Student: The target is a CheW-like domain-containing protein from Pseudomonadota.

Target sequence: MARRTGLREFQLSLGERLRTATTAAALQSRLGFQVGADNWFVALHQVSEVIPVPQSVPVPLTASWFRGVANVRGNLYSIIDFSSFQGGDVTGAAMERRVILVSDRLIGGAGLLVTRMLGLRNPDQFEKLPLPADAAPWLGGVYAAAGGTRWLELDLPKLVRQSGFLEVGT

Starting nanobody: QLQLVESGGGLVQAGGSMRLSCAASGFPHNGGMGWHRQAPGKQRELVAKIVVITKTYDDSVKGRFTISRDNTKNTVYLQMNSLKVEDTAVYYCAAKDNSGYPIKYYWGQGTQVTVSS

Predicted structure:
Amino acid sequence: MARRTGLREFQLSLGERLRTATTAAALQSRLGFQVGADNWFVALHQVSEVIPVPQSVPVPLTASWFRGVANVRGNLYSIIDFSSFQGGDVTGAAMERRVILVSDRLIGGAGLLVTRMLGLRNPDQFEKLPLPADAAPWLGGVYAAAGGTRWLELDLPKLVRQSGFLEVGT
Amino acid sequence: QLQLVESGGGLVQAGGSMRLSCAASGFPHNGGMGWHRQAPGKQRELVAKIVVITKTYDDSVKGRFTISRDNTKNTVYLQMNSLKVEDTAVYYCAAKDNSGYPIKYYWGQGTQVTVSS
Repeated sequence: MARRTGLREFQLSLGERLRTATTAAALQSRLGFQVGADNWFVALHQVSEVIPVPQSVPVPLTASWFRGVANVRGNLYSIIDFSSFQGGDVTGAAMERRVILVSDRLIGGAGLLVTRMLGLRNPDQFEKLPLPADAAPWLGGVYAAAGGTRWLELDLPKLVRQSGFLEVGT
Repeated sequence: QLQLVESGGGLVQAGGSMRLSCAASGFPHNGGMGWHRQAPGKQRELVAKIVVITKTYDDSVKGRFTISRDNTKNTVYLQMNSLKVEDTAVYYCAAKDNSGYPIKYYWGQGTQVTVSS
């Protein structure tokens, strides 16, 4: 069997779920991913695709967390290293890295480089924990999964509205 | 304007404890905060940092040092226990400001920690 659950199969499954489910149940699904050592999830409907890391063209005089611009099937995407953007380490070169493409309903042409994908999650299996008062605006919540593992909720609409998120020049 | 003011340094005997504080004024709701140190003749090195809510420590201080943050006082702390002579250094508070572009790094002026045998 091996791992037939590659990125292509995941992308096809995600597309099929979105096309066949226009219900509240589909809107409640979460997409899990890892950023550095942290487990995160985001509302599935806020994501258009998950793809392998595309080859990007670096842009001179931009911040280190900005990986560059990539052509994805004829559309240009700005690729943001989410760990680095948050003040963490630059995401390494591991093969499991992925880029989460943000829904066009939220912002045009943006992708988040993440450490790896963790699959779909049901929010009913999480217990909400207190959110620190000074948490970053895009930290929508803190949760505990079964077994005590901590998960962080990404508020993607708030992330993409941060003034520095779209402005990559120096 | 973001400013970082360290306090709490001084002289302490080996095996002792010390707590450093770093008060941030104008510090926004994003970015990471941490502590670095620089011993004489050496490069500044990371001691501990907190990014979002995740704490990271240099291996040499794990189990002995604890970083914490008081969101109501906009202050980050470094509790240093079981101090060793090799912990002697100037300790710097550091913060990243993620509210604008480009991401800015801010440093305090440093506070001396001296551990005597």

Tutor: The structures and effects on binding are all computed predictions, presumably reasonable guesses, and none is measured.

Student: The first round is T54→S in CDR2, where threonine hydrogen-bonds to the target's D38 and R150. What happens?

Tutor: Predicted binding is reduced, so the starting design remains the parent. The variant cannot be placed reliably on the target. Serine keeps the hydroxyl, which suggests that threonine's methyl group helps position it.

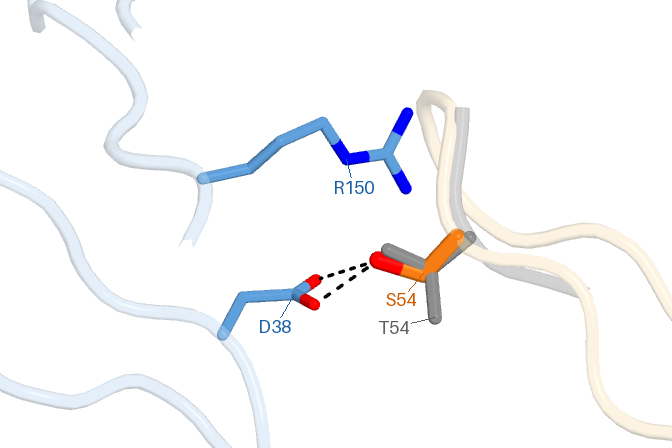
T54→S beside target D38 and R150, with the old side chain gray, the new one orange and target residues blue. Each close-up shows one of several predicted models, with close polar atoms joined by dashes; the text follows the consensus of the predictions, so the two can differ.

Student: What about Y101→Q in CDR3? The tyrosine rests against target A63.

Tutor: Predicted binding is improved, and this becomes the parent. Glutamine hydrogen-bonds to the backbone of target T62 and A63 and touches S64, while binder N98 gains contact with target W65. A flexible amide probably suits this loop's exposed backbone better than a ring.

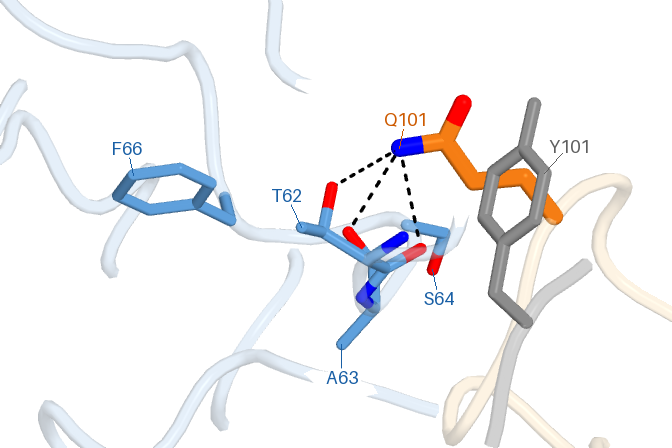
Y101→Q near target T62, A63, S64 and F66, with the old binder laid onto the new pose.

Student: Binder V51 in CDR2 lies against target Q86, G87 and G88. How does V51→W fare?

Tutor: It is predicted to be strongly deleterious and is dropped. No convincing complex emerges, perhaps because there is no room for tryptophan so close to the target's backbone.

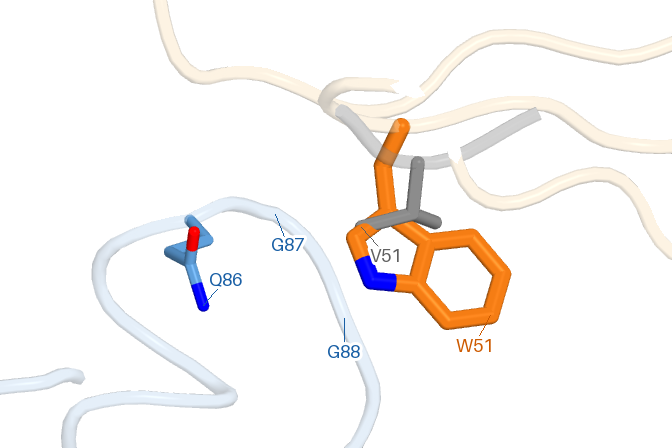
V51→W with target Q86, G87 and G88.

Student: And I53→Y, where isoleucine sits among target P132, L139, V142 and L152?

Tutor: Predicted binding is reduced, so isoleucine stays. Tyrosine adds hydrogen bonds involving target A136 and R150 but loses V142, and binder N30 and V51 lose contacts too. The larger ring may fit this hydrophobic patch only by displacing other parts of the binder.

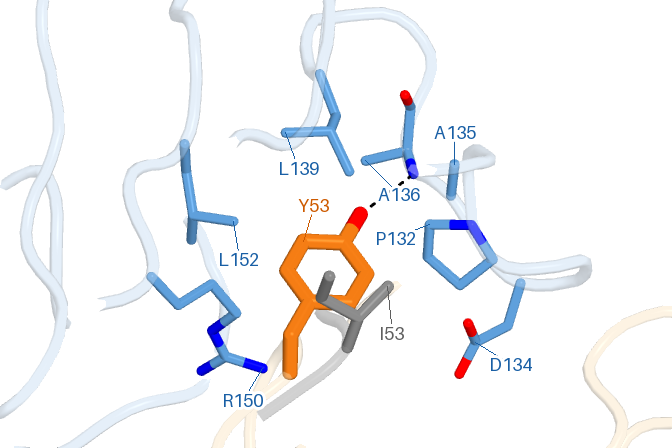
I53→Y among target P132, A135, A136, L139, R150 and L152.

Student: In CDR3, K96 hydrogen-bonds to the backbone of target G87 and G88. What does K96→Y do?

Tutor: It sharply reduces predicted binding, and the parent stands. There is no dependable pose to inspect, but a rigid, neutral ring probably cannot replace lysine's flexible reach toward backbone carbonyls.

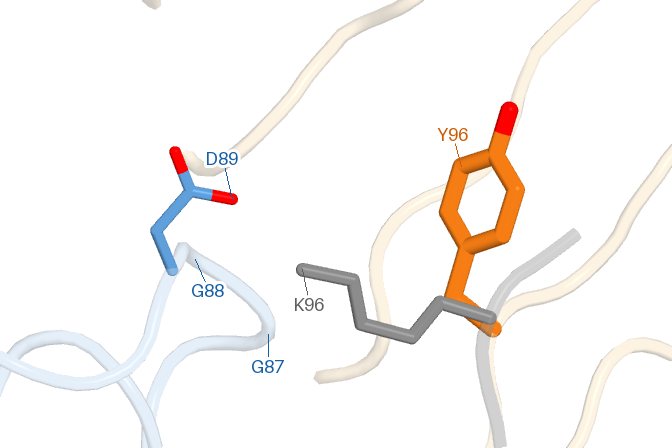
K96→Y with target G87, G88 and D89.

Student: Back at binder T54, which bonds to target D38 and R150, what about T54→R?

Tutor: The mutation is predicted to be deleterious and is not kept. Arginine forms a salt bridge with target D38, but the R150 bond disappears, as does the bridge from binder K49 to target D89. The new charge pair apparently does not repay those losses.

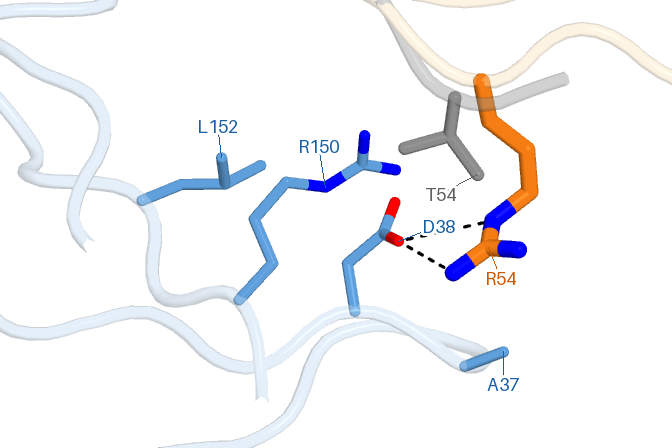
T54→R beside target A37, D38, R150 and L152.

Student: I103→P changes a CDR3 residue that touches target S64. What follows?

Tutor: Predicted binding is improved, and proline is carried forward. It still touches S64, while binder K96 gains a salt bridge with target D89, and binder N98 and Q101 bond to the target backbone at G88 and F66, respectively. Proline may hold CDR3 in a favorable shape.

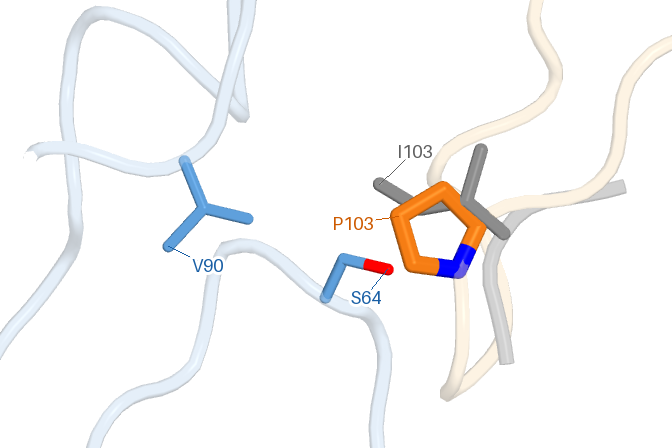
I103→P with target S64 and V90.

Student: What if T54→E puts an acid in place of the threonine that meets target D38 and R150?

Tutor: Predicted binding is greatly reduced, so threonine remains. The binder's placement becomes uncertain, and repulsion from target D38 is plausible. Taken with serine and arginine, this suggests the site prefers a small, branched, neutral hydrogen-bonding residue.

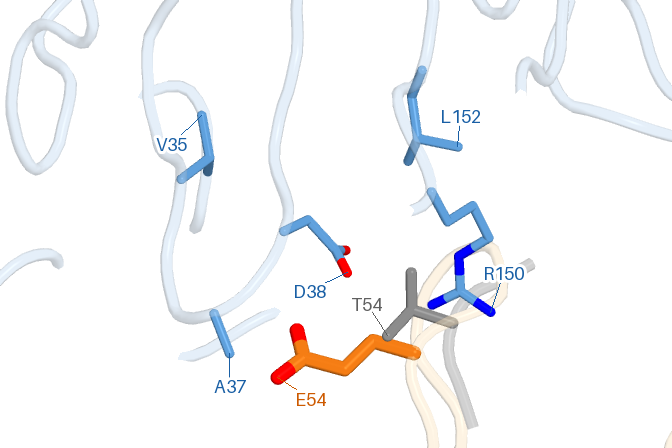
T54→E near target V35, A37, D38, R150 and L152.

Student: Binder N98 touches target W65 and hydrogen-bonds with S64 and the backbone of S84 and G88. How does N98→S compare?

Tutor: It is predicted to be deleterious, and asparagine stays. Serine retains only a backbone bond with target S64, and binder K96 loses its salt bridge. It is probably too short to span these separate stretches of the target.

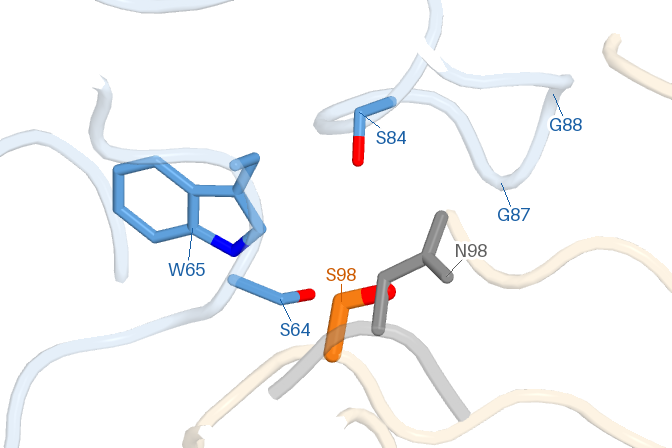
N98→S with target S64, W65, S84, G87 and G88.

Student: In CDR1, G31 only grazes target G87. What comes of G31→K?

Tutor: It is predicted to be beneficial and joins the parent. Lysine itself just brushes target Q86 and G87, but binder H29 gains contact with target W138, and binder N30 with target Q86, while CDR3 loses some hydrogen bonding. The benefit may be indirect, through a shift in CDR1.

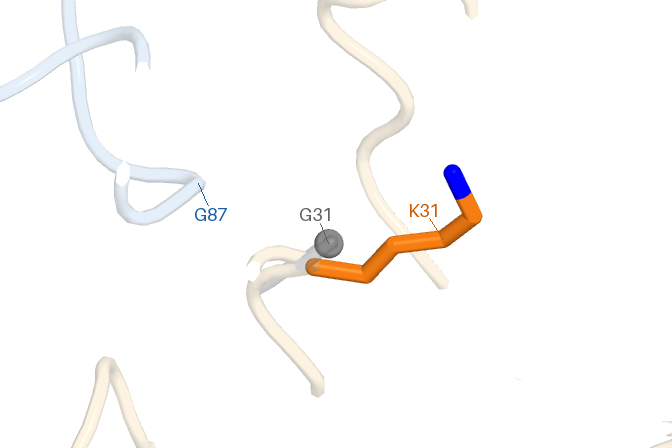
G31→K beside target G87.

Student: Nearby, binder H29 lies along target A136, P137 and W138. What about H29→I?

Tutor: Predicted binding is greatly reduced, so histidine is retained. Isoleucine makes no lasting contact, and binder N30 loses its backbone bond with target G87. A flat, polar ring seems to fit this loop better than a branched hydrocarbon.

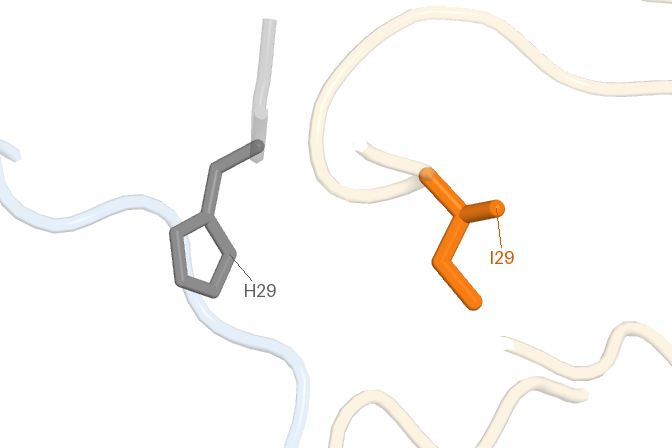
H29→I, with the old binder laid onto the new pose.

Student: K55 in CDR2 has no consistent contact with the target. What does K55→T do?

Tutor: It improves predicted binding, giving a new parent. Threonine makes no consistent contact either, though binder H29, N71 and T72 gain interactions along target A133 to A135. The contacts do not explain how the mutation brings this about.

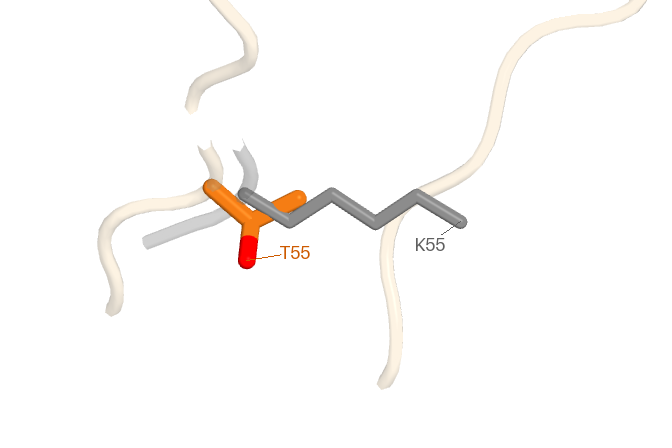
K55→T, with no target residue near enough to draw.

Student: And S99→F in CDR3, where serine sits against target W65?

Tutor: That is predicted to be strongly deleterious and is set aside. Phenylalanine meets target A63 and T170 instead, while binder H29 loses target A135 and W138. Accommodating the ring may shift the binder at CDR1's expense.

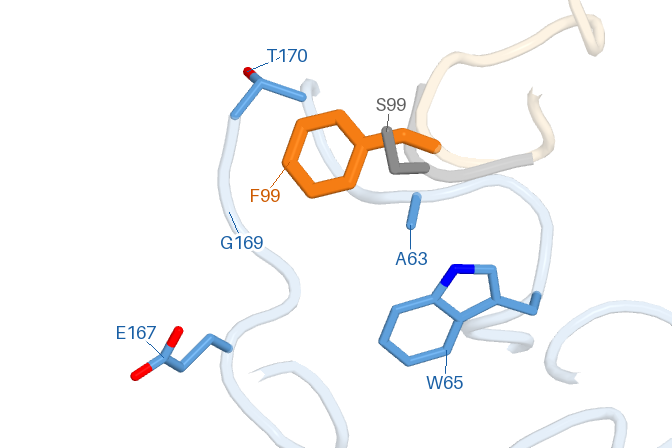
S99→F among target A63, W65, E167, G169 and T170.

Student: Binder G32 makes a backbone-to-backbone hydrogen bond with target G87. How does the G32→R round go?

Tutor: Predicted binding is reduced, so glycine stays. Arginine hardly reaches target G87, and both this bond and the one from binder N30 vanish. Having no side chain probably lets glycine bring the backbones together.

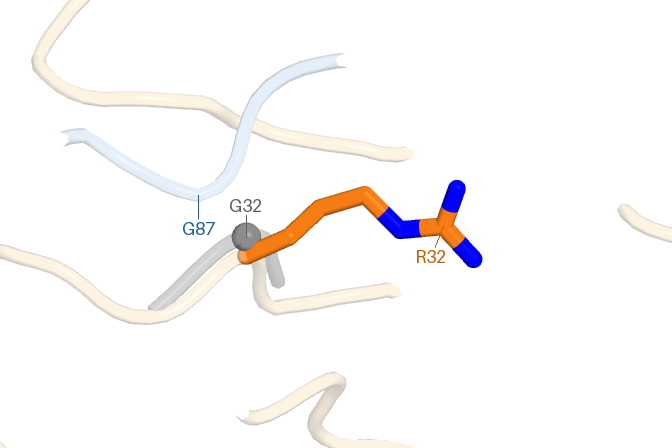
G32→R beside target G87.

Student: V52 in CDR2 touches target Q86. What about V52→Y?

Tutor: Predicted binding is sharply reduced, and valine is kept. Tyrosine additionally reaches target W40, A136 and L139, but binder H29 loses target P137 and W138, and binder K49 loses its salt bridge. The added bulk seems to disrupt more valuable contacts than it creates.

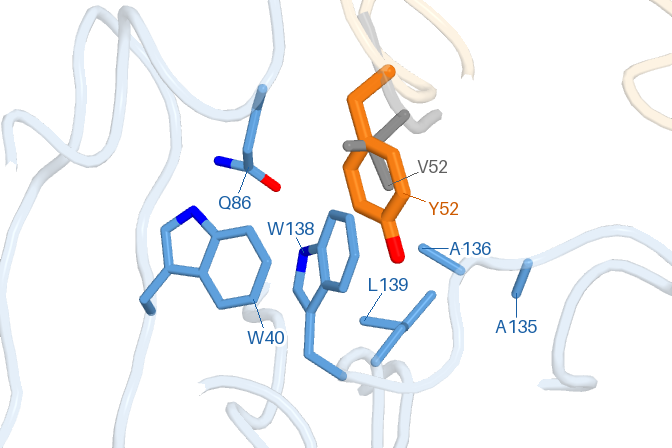
V52→Y with target W40, Q86, A135, A136, W138 and L139.

Student: Which design ranks highest overall?

Tutor: The one carrying Y101→Q, I103→P, G31→K and K55→T. Its predicted binding is greatly improved over the start, and its interface is modelled with confidence.

Its sequence is: QLQLVESGGGLVQAGGSMRLSCAASGFPHNKGMGWHRQAPGKQRELVAKIVVITTTYDDSVKGRFTISRDNTKNTVYLQMNSLKVEDTAVYYCAAKDNSGQPPKYYWGQGTQVTVSS

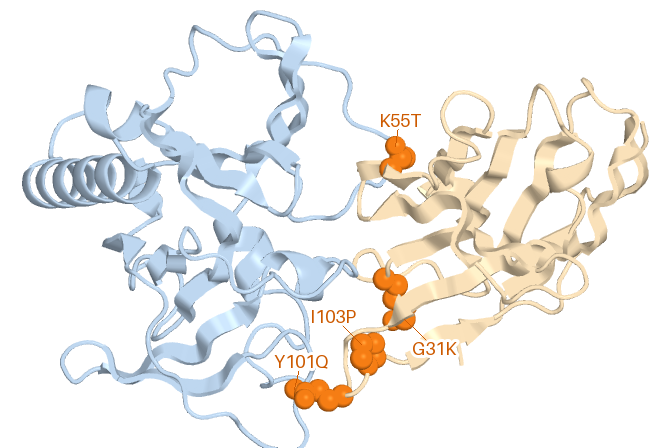
The final complex, with the target pale blue, the binder pale orange and side chains that differ from the start as orange spheres.

Student: So what does this target want from a binder?

Tutor: The predictions favor close hydrogen bonding to its loop backbones. In CDR3, that means the amides of N98, reaching target S84 and G88, and Q101, reaching target A63, with a small S99 against target W65. In CDR1, they favor H29's ring along target D134 to W138, and glycine at 32, whose backbone joins that of binder N30 in bonding to target G87.

In CDR2 they favor compact, branched side chains: V51 and V52 by target Q86, I53 on the hydrophobic patch of target L139, V142 and L152, and T54 bonding to target D38 and R150. Binder K49 and K96 supply positive charge for target D89. Binder P103, K31 and T55 appear to help indirectly.

They disfavor large aromatics at binder positions 51, 52, 53, 96 and 99, either charge at 54, and trimming 54 or 98 to serine. Extra contacts from a bulky residue are not expected to pay when they disturb the rest of the interface.